Interviewer: How does a nanobody grip a site made largely of small and polar side chains, spread over a helix, a loop and a strand? Our target is a lipoprotein, or possibly one domain of it.

Target sequence: MKKFAVVLSVPLLLSACAYFQKNPDAGEPVTDTTTQRSVNDVVACLTQVATSHNAAFKSTAIPQGQMLDFGDSNIIKVRSDNGATTYRFYAGKRHVNNLWIETAGKTCAP

Starting nanobody: QVQLQESGGGLVQAGGSLRLSCAASGNEDGFDMMGWYRQAPGKEREFVAAINAEGNKYYADSVKGRFTISRDNAKNTVYLQMNSLKPEDTAVYYCASLTRMYWGQGTQVTVSS

The two are predicted to dock like this:
Amino acid sequence: MKKFAVVLSVPLLLSACAYFQKNPDAGEPVTDTTTQRSVNDVVACLTQVATSHNAAFKSTAIPQGQMLDFGDSNIIKVRSDNGATTYRFYAGKRHVNNLWIETAGKTCAP
Amino acid sequence: QVQLQESGGGLVQAGGSLRLSCAASGNEDGFDMMGWYRQAPGKEREFVAAINAEGNKYYADSVKGRFTISRDNAKNTVYLQMNSLKPEDTAVYYCASLTRMYWGQGTQVTVSS
């Protein structure tokens, strides 16, 4: 009698391409600058700018700072680093309504 | 649908204090980033303070050292303690969900000299 074990491999490993939900740390930042403003002042500025564009966002703690998620994989990371603040923008999908995000660092992290 | 209800506004003399409350009802996802804004007559609505779910606090320069934002996550409520009030603080104060971008009805604060 021959017994064959059927291995059910679910092709849902393609859904394990959880990379479609972009890892904020995986890509190259479009903007990578520093400022003498504190993390809190940068985030306060970004909050004001986002509100002026009616843009919702989430703020999540990361080591030494905050990650701001504006949707469509547009991420800003703001961290305290060695007496200054790093500002990194990871560009996602662009729309006419969210182009302001790319230049927000000129205002909020000069 | 989430609703934001402000309370605690009123008339106060310069140098006085008020505490605003913003109670939210309806769902849990709207309370990640919460804020207070104000609008004086003839002016645009301006940022006052914000607080995230972890309790990190952010302030406009005009209110630093005088106003304190806080939250009670168990009650889905955000507070604004306003001390050393000035006539220029006179405005309608709005609570906002910044995660969802919607607003309460506002509460009037009037500071007399």

Designer: Such a surface offers shallow nonpolar patches and polar groups that need partners once buried. No experiment stands behind these structures or binding outcomes; all are predictions. Numbering is sequential along each chain, with no antibody scheme.

At the start, binder Y37, F47, Y58 and W103 lie along the target's helix, and binder K64 forms a salt bridge with target D41. The binder's CDR loops also cover the target's loop and strand.

Interviewer: The first trial replaces M to R at position 33 and N to Y at position 56. Would I regret ordering it?

Designer: Probably; predicted binding is far worse, with no reliable placement on the target. In CDR1, M33 rests against target F57 and S59, while N56 in CDR2 hydrogen-bonds to target Q66. Arginine may bury a charge, and tyrosine may be too long to keep that bond.

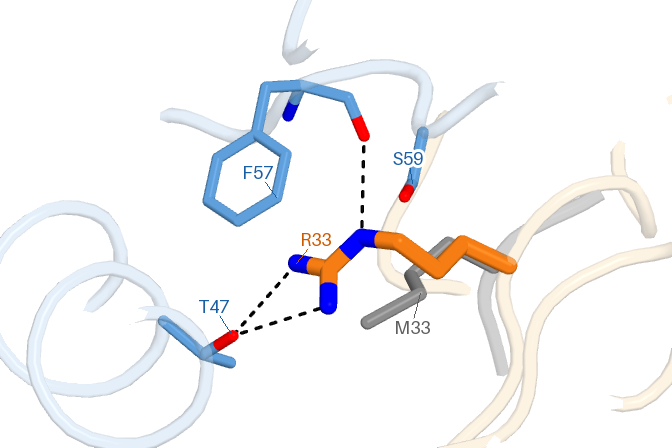
M33R near target T47, F57 and S59, with the old side chain gray, the new one orange and target residues blue. Each close-up shows one of several predicted models, with close polar atoms joined by dashes; the text follows the consensus of the predictions, so the two can differ.

Interviewer: Back on the starting design, take D to E at position 32, N to D at 52, Y to R at 58 and T to K at 99. Better or worse?

Designer: Far worse, apparently: the model finds no convincing complex. Binder Y58 covers target N40, V43 and A44, a patch that probably suits a ring better than a charge. Aspartate also lacks the donor that binder N52 can offer target Q66. The other positions make only glancing contact.

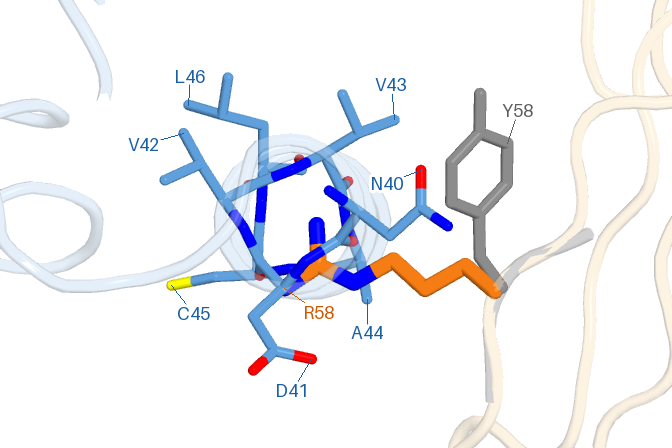
Y58R, overlaid on the earlier pose, beside target N40, V43 and A44.

Interviewer: How would D to S at position 32, A to E at 50, Y to W at 58 and Y to R at 59 change engagement?

Designer: Predicted engagement weakens greatly, and the placement becomes uncertain. Binder A50 just reaches target T47, so glutamate may force bulk and charge into a narrow space. Tryptophan could also crowd the helix.

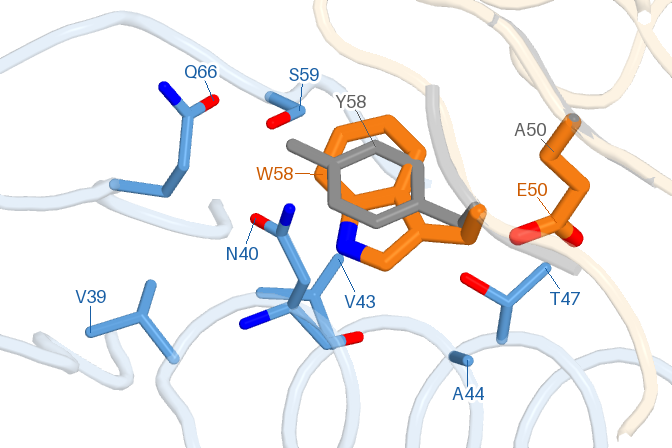
Y58W and A50E, overlaid on the earlier pose, near target V43, A44 and T47.

Interviewer: Would swapping in N to T at position 52, E to D at 54, Y to H at 58 and Y to F at 59 improve our hit?

Designer: No, it is a large predicted setback, without a dependable pose. Binder N52 bonds to target Q66 and binder E54 to the backbone of target A61, and shorter side chains may not reach. Histidine also offers the helix a smaller, more polar ring.

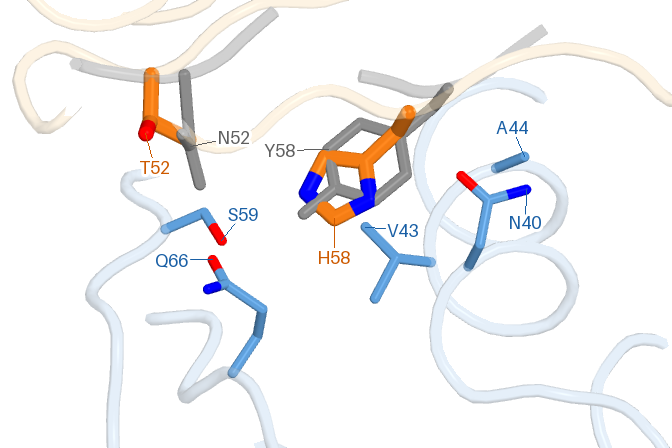
Y58H and N52T near target V43, A44 and Q66.

Interviewer: Does it bind better with R to P at position 100 and M to G at 101?

Designer: No, far worse in the prediction, which cannot settle on a complex. In CDR3, M101 lies across target N54, A55 and A56, while R100 only grazes that loop. Glycine removes the covering side chain, and proline may reshape CDR3.

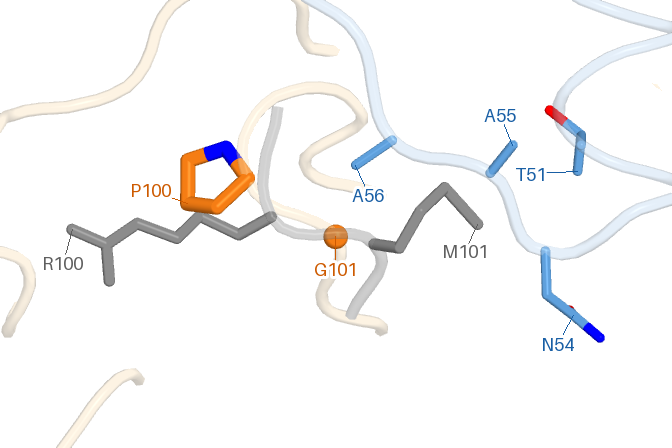
M101G and R100P, overlaid on the earlier pose, near target N54, A55 and A56.

Interviewer: Would I regret ordering D to Y at position 32, N to R at 56, Y to H at 58 and L to I at 98?

Designer: Probably; binding is expected to be far worse, and no trustworthy pose emerges. The replacements disturb binder N56's bond to target Q66 and the ring over the helix. Binder L98 also bonds backbone to backbone with target F57, which branching near the main chain might strain.

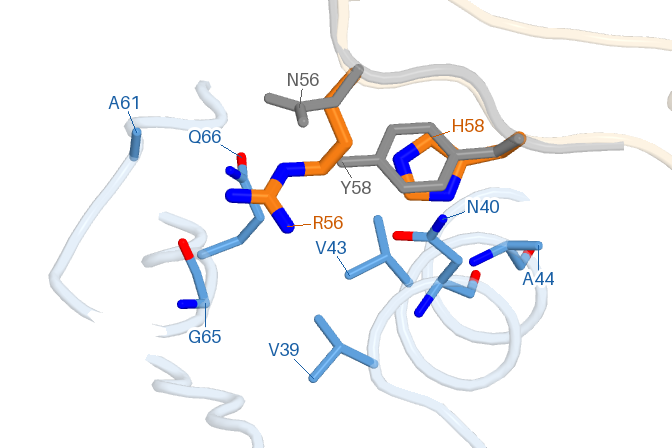
Y58H and N56R, overlaid on the earlier pose, near target V43, A44 and Q66.

Interviewer: Better or worse after A to D at position 50, N to Q at 52, E to A at 54 and R to K at 100?

Designer: Far worse by prediction, with the binder's position unresolved. Aspartate brings charge beside target T47, glutamine may overshoot target Q66, and alanine cannot make the side-chain bond to target A61's backbone. These effects cannot be separated.

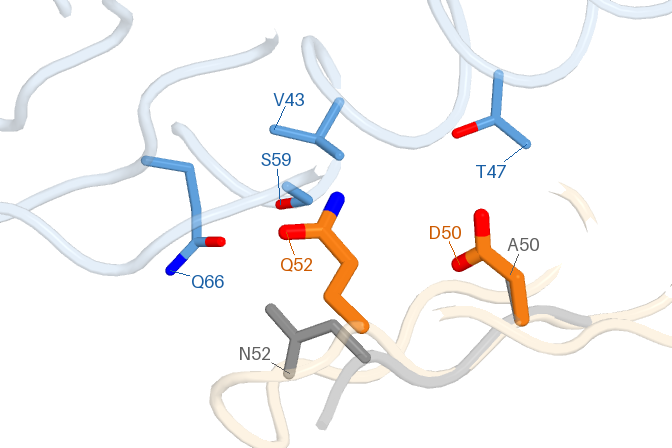
N52Q and A50D, overlaid on the earlier pose, near target T47, S59 and Q66.

Interviewer: How would D to A at position 32 and K to A at 57 change engagement?

Designer: Predicted engagement strengthens, making this the best design so far. Binder D32 brushes target K58 and S59, whereas alanine has no steady contact. Binder position 57 skims target N40 either way, and binder E54 gains contact with target T60. Shedding poorly paired charges may help, but the contacts explain little.

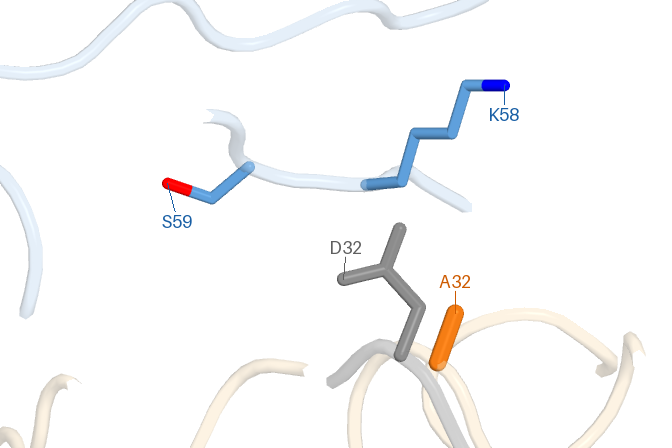
D32A near target K58 and S59.

Interviewer: Would swapping that design for one adding A to Y at position 32 and Y to F at 58 improve our hit?

Designer: Yes, a large predicted improvement, and both replacements carry forward. Binder Y32 reaches target K58 and T60, where its ring can lie along lysine's nonpolar stem. Binder F58 gives up the hydrogen bond that tyrosine makes to target Q66 in the preceding design, yet still contacts target N40, V43, A44 and Q66. Binder N56 also settles against target Q66. The hydroxyl seems dispensable, though neither replacement earns the credit alone.

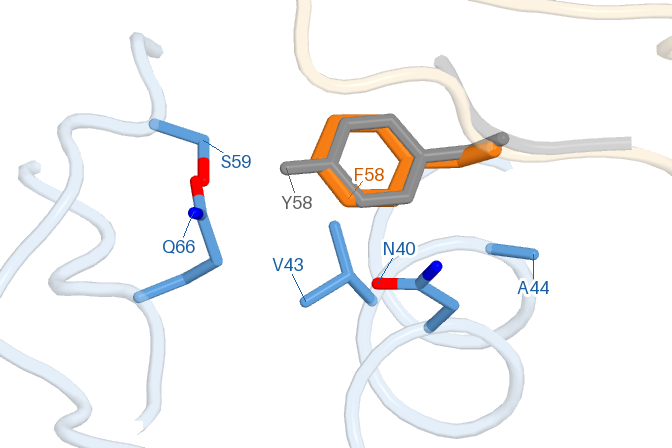
Y58F beside target N40, V43, A44 and Q66.

Interviewer: Does it bind better with E to S at position 28 and T to S at 99?

Designer: No, predicted binding is about the same, so neither is kept. Binder position 28 has no steady contact before or after. Binder S99 still brushes target A56 and F57 but no longer K58, and binder Y32 loses target T60. These contacts appear to matter little here.

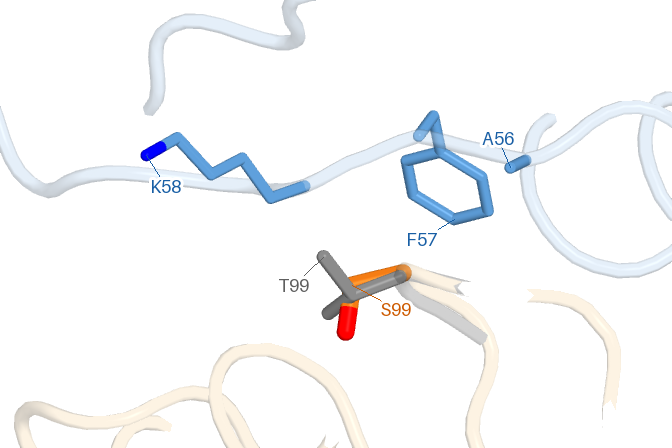
T99S near target A56, F57 and K58.

Interviewer: Would I regret ordering M to I at position 33 and F to Y at 58?

Designer: Probably; predicted binding is far worse, and the pose is unreliable. Tyrosine fits at 58 in earlier designs, so I suspect isoleucine more. Binder M33 lies against target F57, K58 and S59, and a shorter, branched chain may not follow that surface.

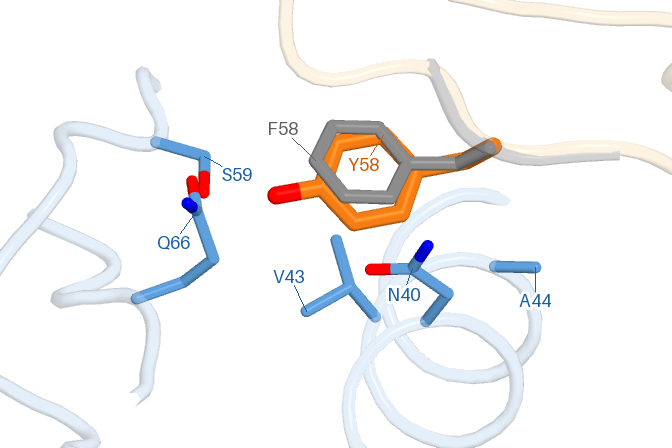
F58Y, overlaid on the earlier pose, beside target N40, V43, A44 and Q66.

Interviewer: Better or worse after A to R at position 50, F to M at 58, L to V at 98 and R to Q at 100?

Designer: Far worse, apparently, as no credible complex is modelled. Arginine may not fit beside target T47, methionine removes the flat ring from the helix, and valine might disturb the backbone bond to target F57.

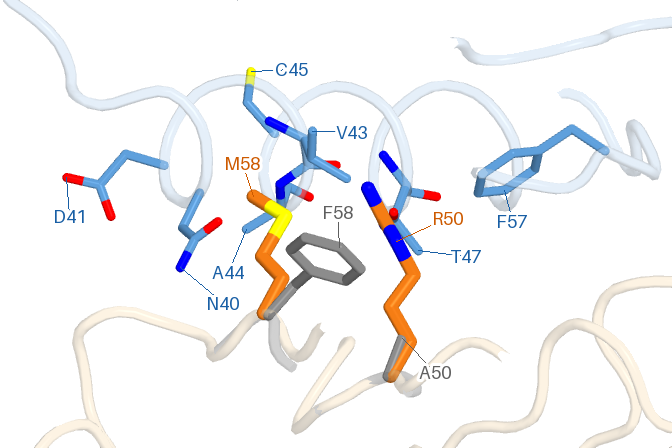
F58M and A50R, overlaid on the earlier pose, near target V43, A44 and T47.

Interviewer: How would F to W at position 58 and Y to R at 59 change engagement?

Designer: It weakens greatly in the prediction, although a pose survives. Binder W58 keeps target N40, V43 and A44, adds target S59 and a hydrogen bond to target T47, and loses target Q66. Binder position 59 grazes target A44 either way. Losing Q66 or adding charge may be costly; a new hydrogen bond guarantees nothing.

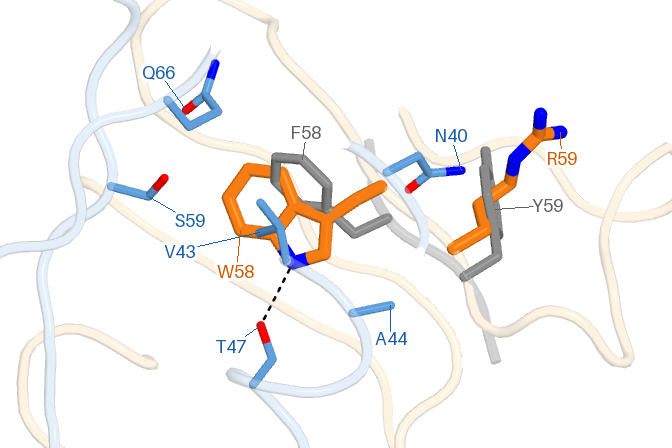
F58W and Y59R near target A44, T47, S59 and Q66.

Interviewer: Would swapping in Y to V at position 32, E to A at 54, N to T at 56 and L to T at 98 improve our hit?

Designer: No, it is a major predicted setback, with no firm placement. Smaller side chains probably retreat from target K58, T60, A61 and Q66 together, and threonine brings branching beside the backbone bond to target F57.

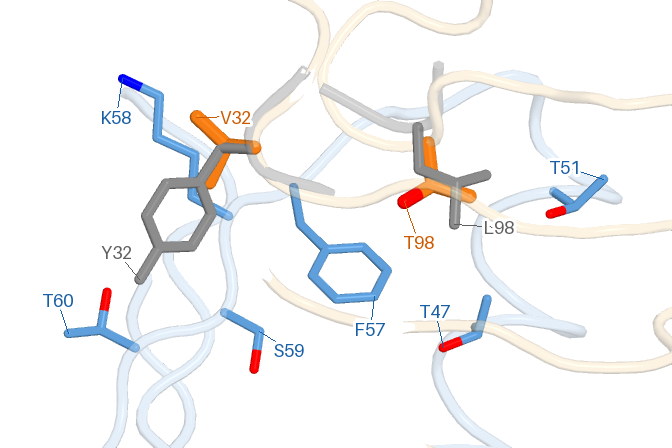
L98T and Y32V near target F57, K58 and T60.

Interviewer: Does it bind better with F to L at position 31, Y to Q at 32, A to W at 53 and T to S at 99?

Designer: Yes, predicted binding is better, and this becomes the best design so far. Binder Q32 keeps target K58 and gives up T60, while its amide bonds to the backbone of target S59. Binder S99 now rests against target K58, binder D29 forms a salt bridge with that lysine, and binder N52 meets target S59. Binder E54 loses its bond to target A61, and positions 31 and 53 have no steady contact before or after. A closer fit along the strand plausibly explains the gain, but no replacement is isolated.

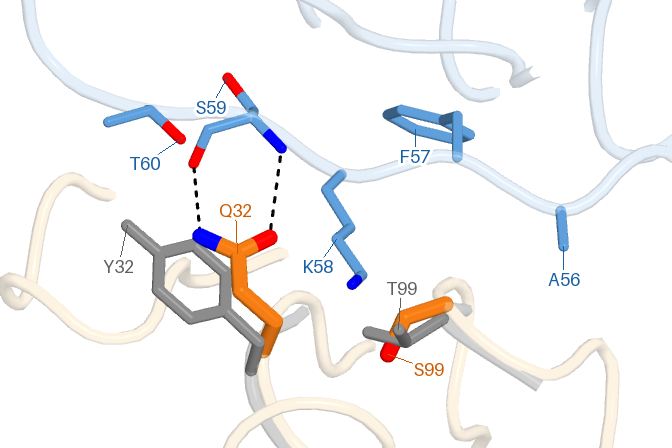
Y32Q and T99S near target K58, S59 and T60.

Interviewer: Would I regret ordering F to L at position 58 and M to Y at 101?

Designer: Probably; expected binding is far worse, with no secure pose. Leucine may cover the helix less fully than a ring. Binder M101 fits against target T51, N54, A55 and A56, where tyrosine may be too bulky and rigid.

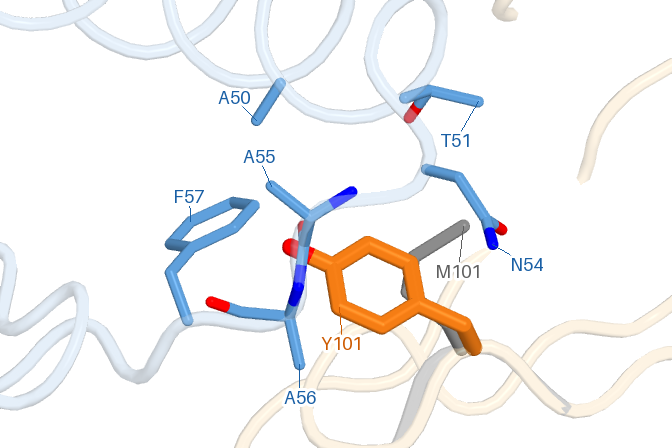
M101Y, overlaid on the earlier pose, near target T51, N54, A55 and A56.

Interviewer: Better or worse after D to L at position 29, Q to D at 32, F to P at 58 and L to G at 98?

Designer: Far worse by prediction, with no believable complex. Leucine cannot form the salt bridge to target K58, and aspartate may miss target S59's backbone. Proline removes the ring, while glycine may loosen the backbone that pairs with target F57.

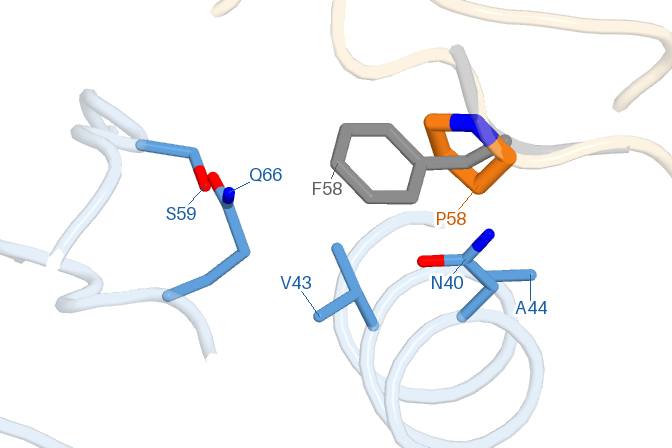
F58P, overlaid on the earlier pose, beside target N40, V43, A44 and Q66.

Interviewer: Which design comes out best overall?

Designer: The one carrying L31, Q32, W53, A57, F58 and S99. Its predicted binding is far better than the start's, and its interface is confidently modelled.

Final sequence: QVQLQESGGGLVQAGGSLRLSCAASGNEDGLQMMGWYRQAPGKEREFVAAINWEGNAFYADSVKGRFTISRDNAKNTVYLQMNSLKPEDTAVYYCASLSRMYWGQGTQVTVSS

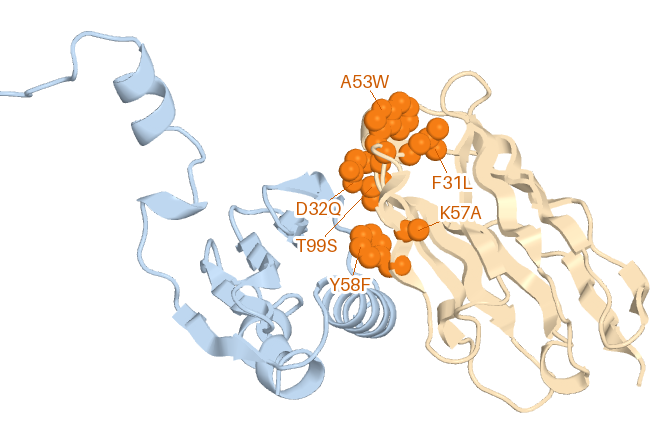
The final complex, with the target pale blue, the binder pale orange and side chains that differ from the start as orange spheres.

Interviewer: So what does this target want from a binder?

Designer: Along the target's helix, the predictions favor a phenyl ring at binder position 58 over target N40, V43 and A44. Binder Y37, F47, W103 and the K64 salt bridge supply further contacts, though none is varied. Binder D61 sits near the like-charged target D41, a possible liability.

Along the target's strand and loop, they favor flexible methionines at binder positions 33 and 101, and leucine at 98 with its backbone bonded to target F57. Binder asparagines at 52 and 56 partner target Q66. Binder position 32 does well with tyrosine or glutamine reaching target K58, and the best design surrounds that lysine with binder D29, Q32 and S99.

The predictions discourage charge at binder position 50, losing or enlarging the ring at 58, and replacing those methionines, asparagines or the leucine. Since every trial combines replacements, each of these preferences remains an inference.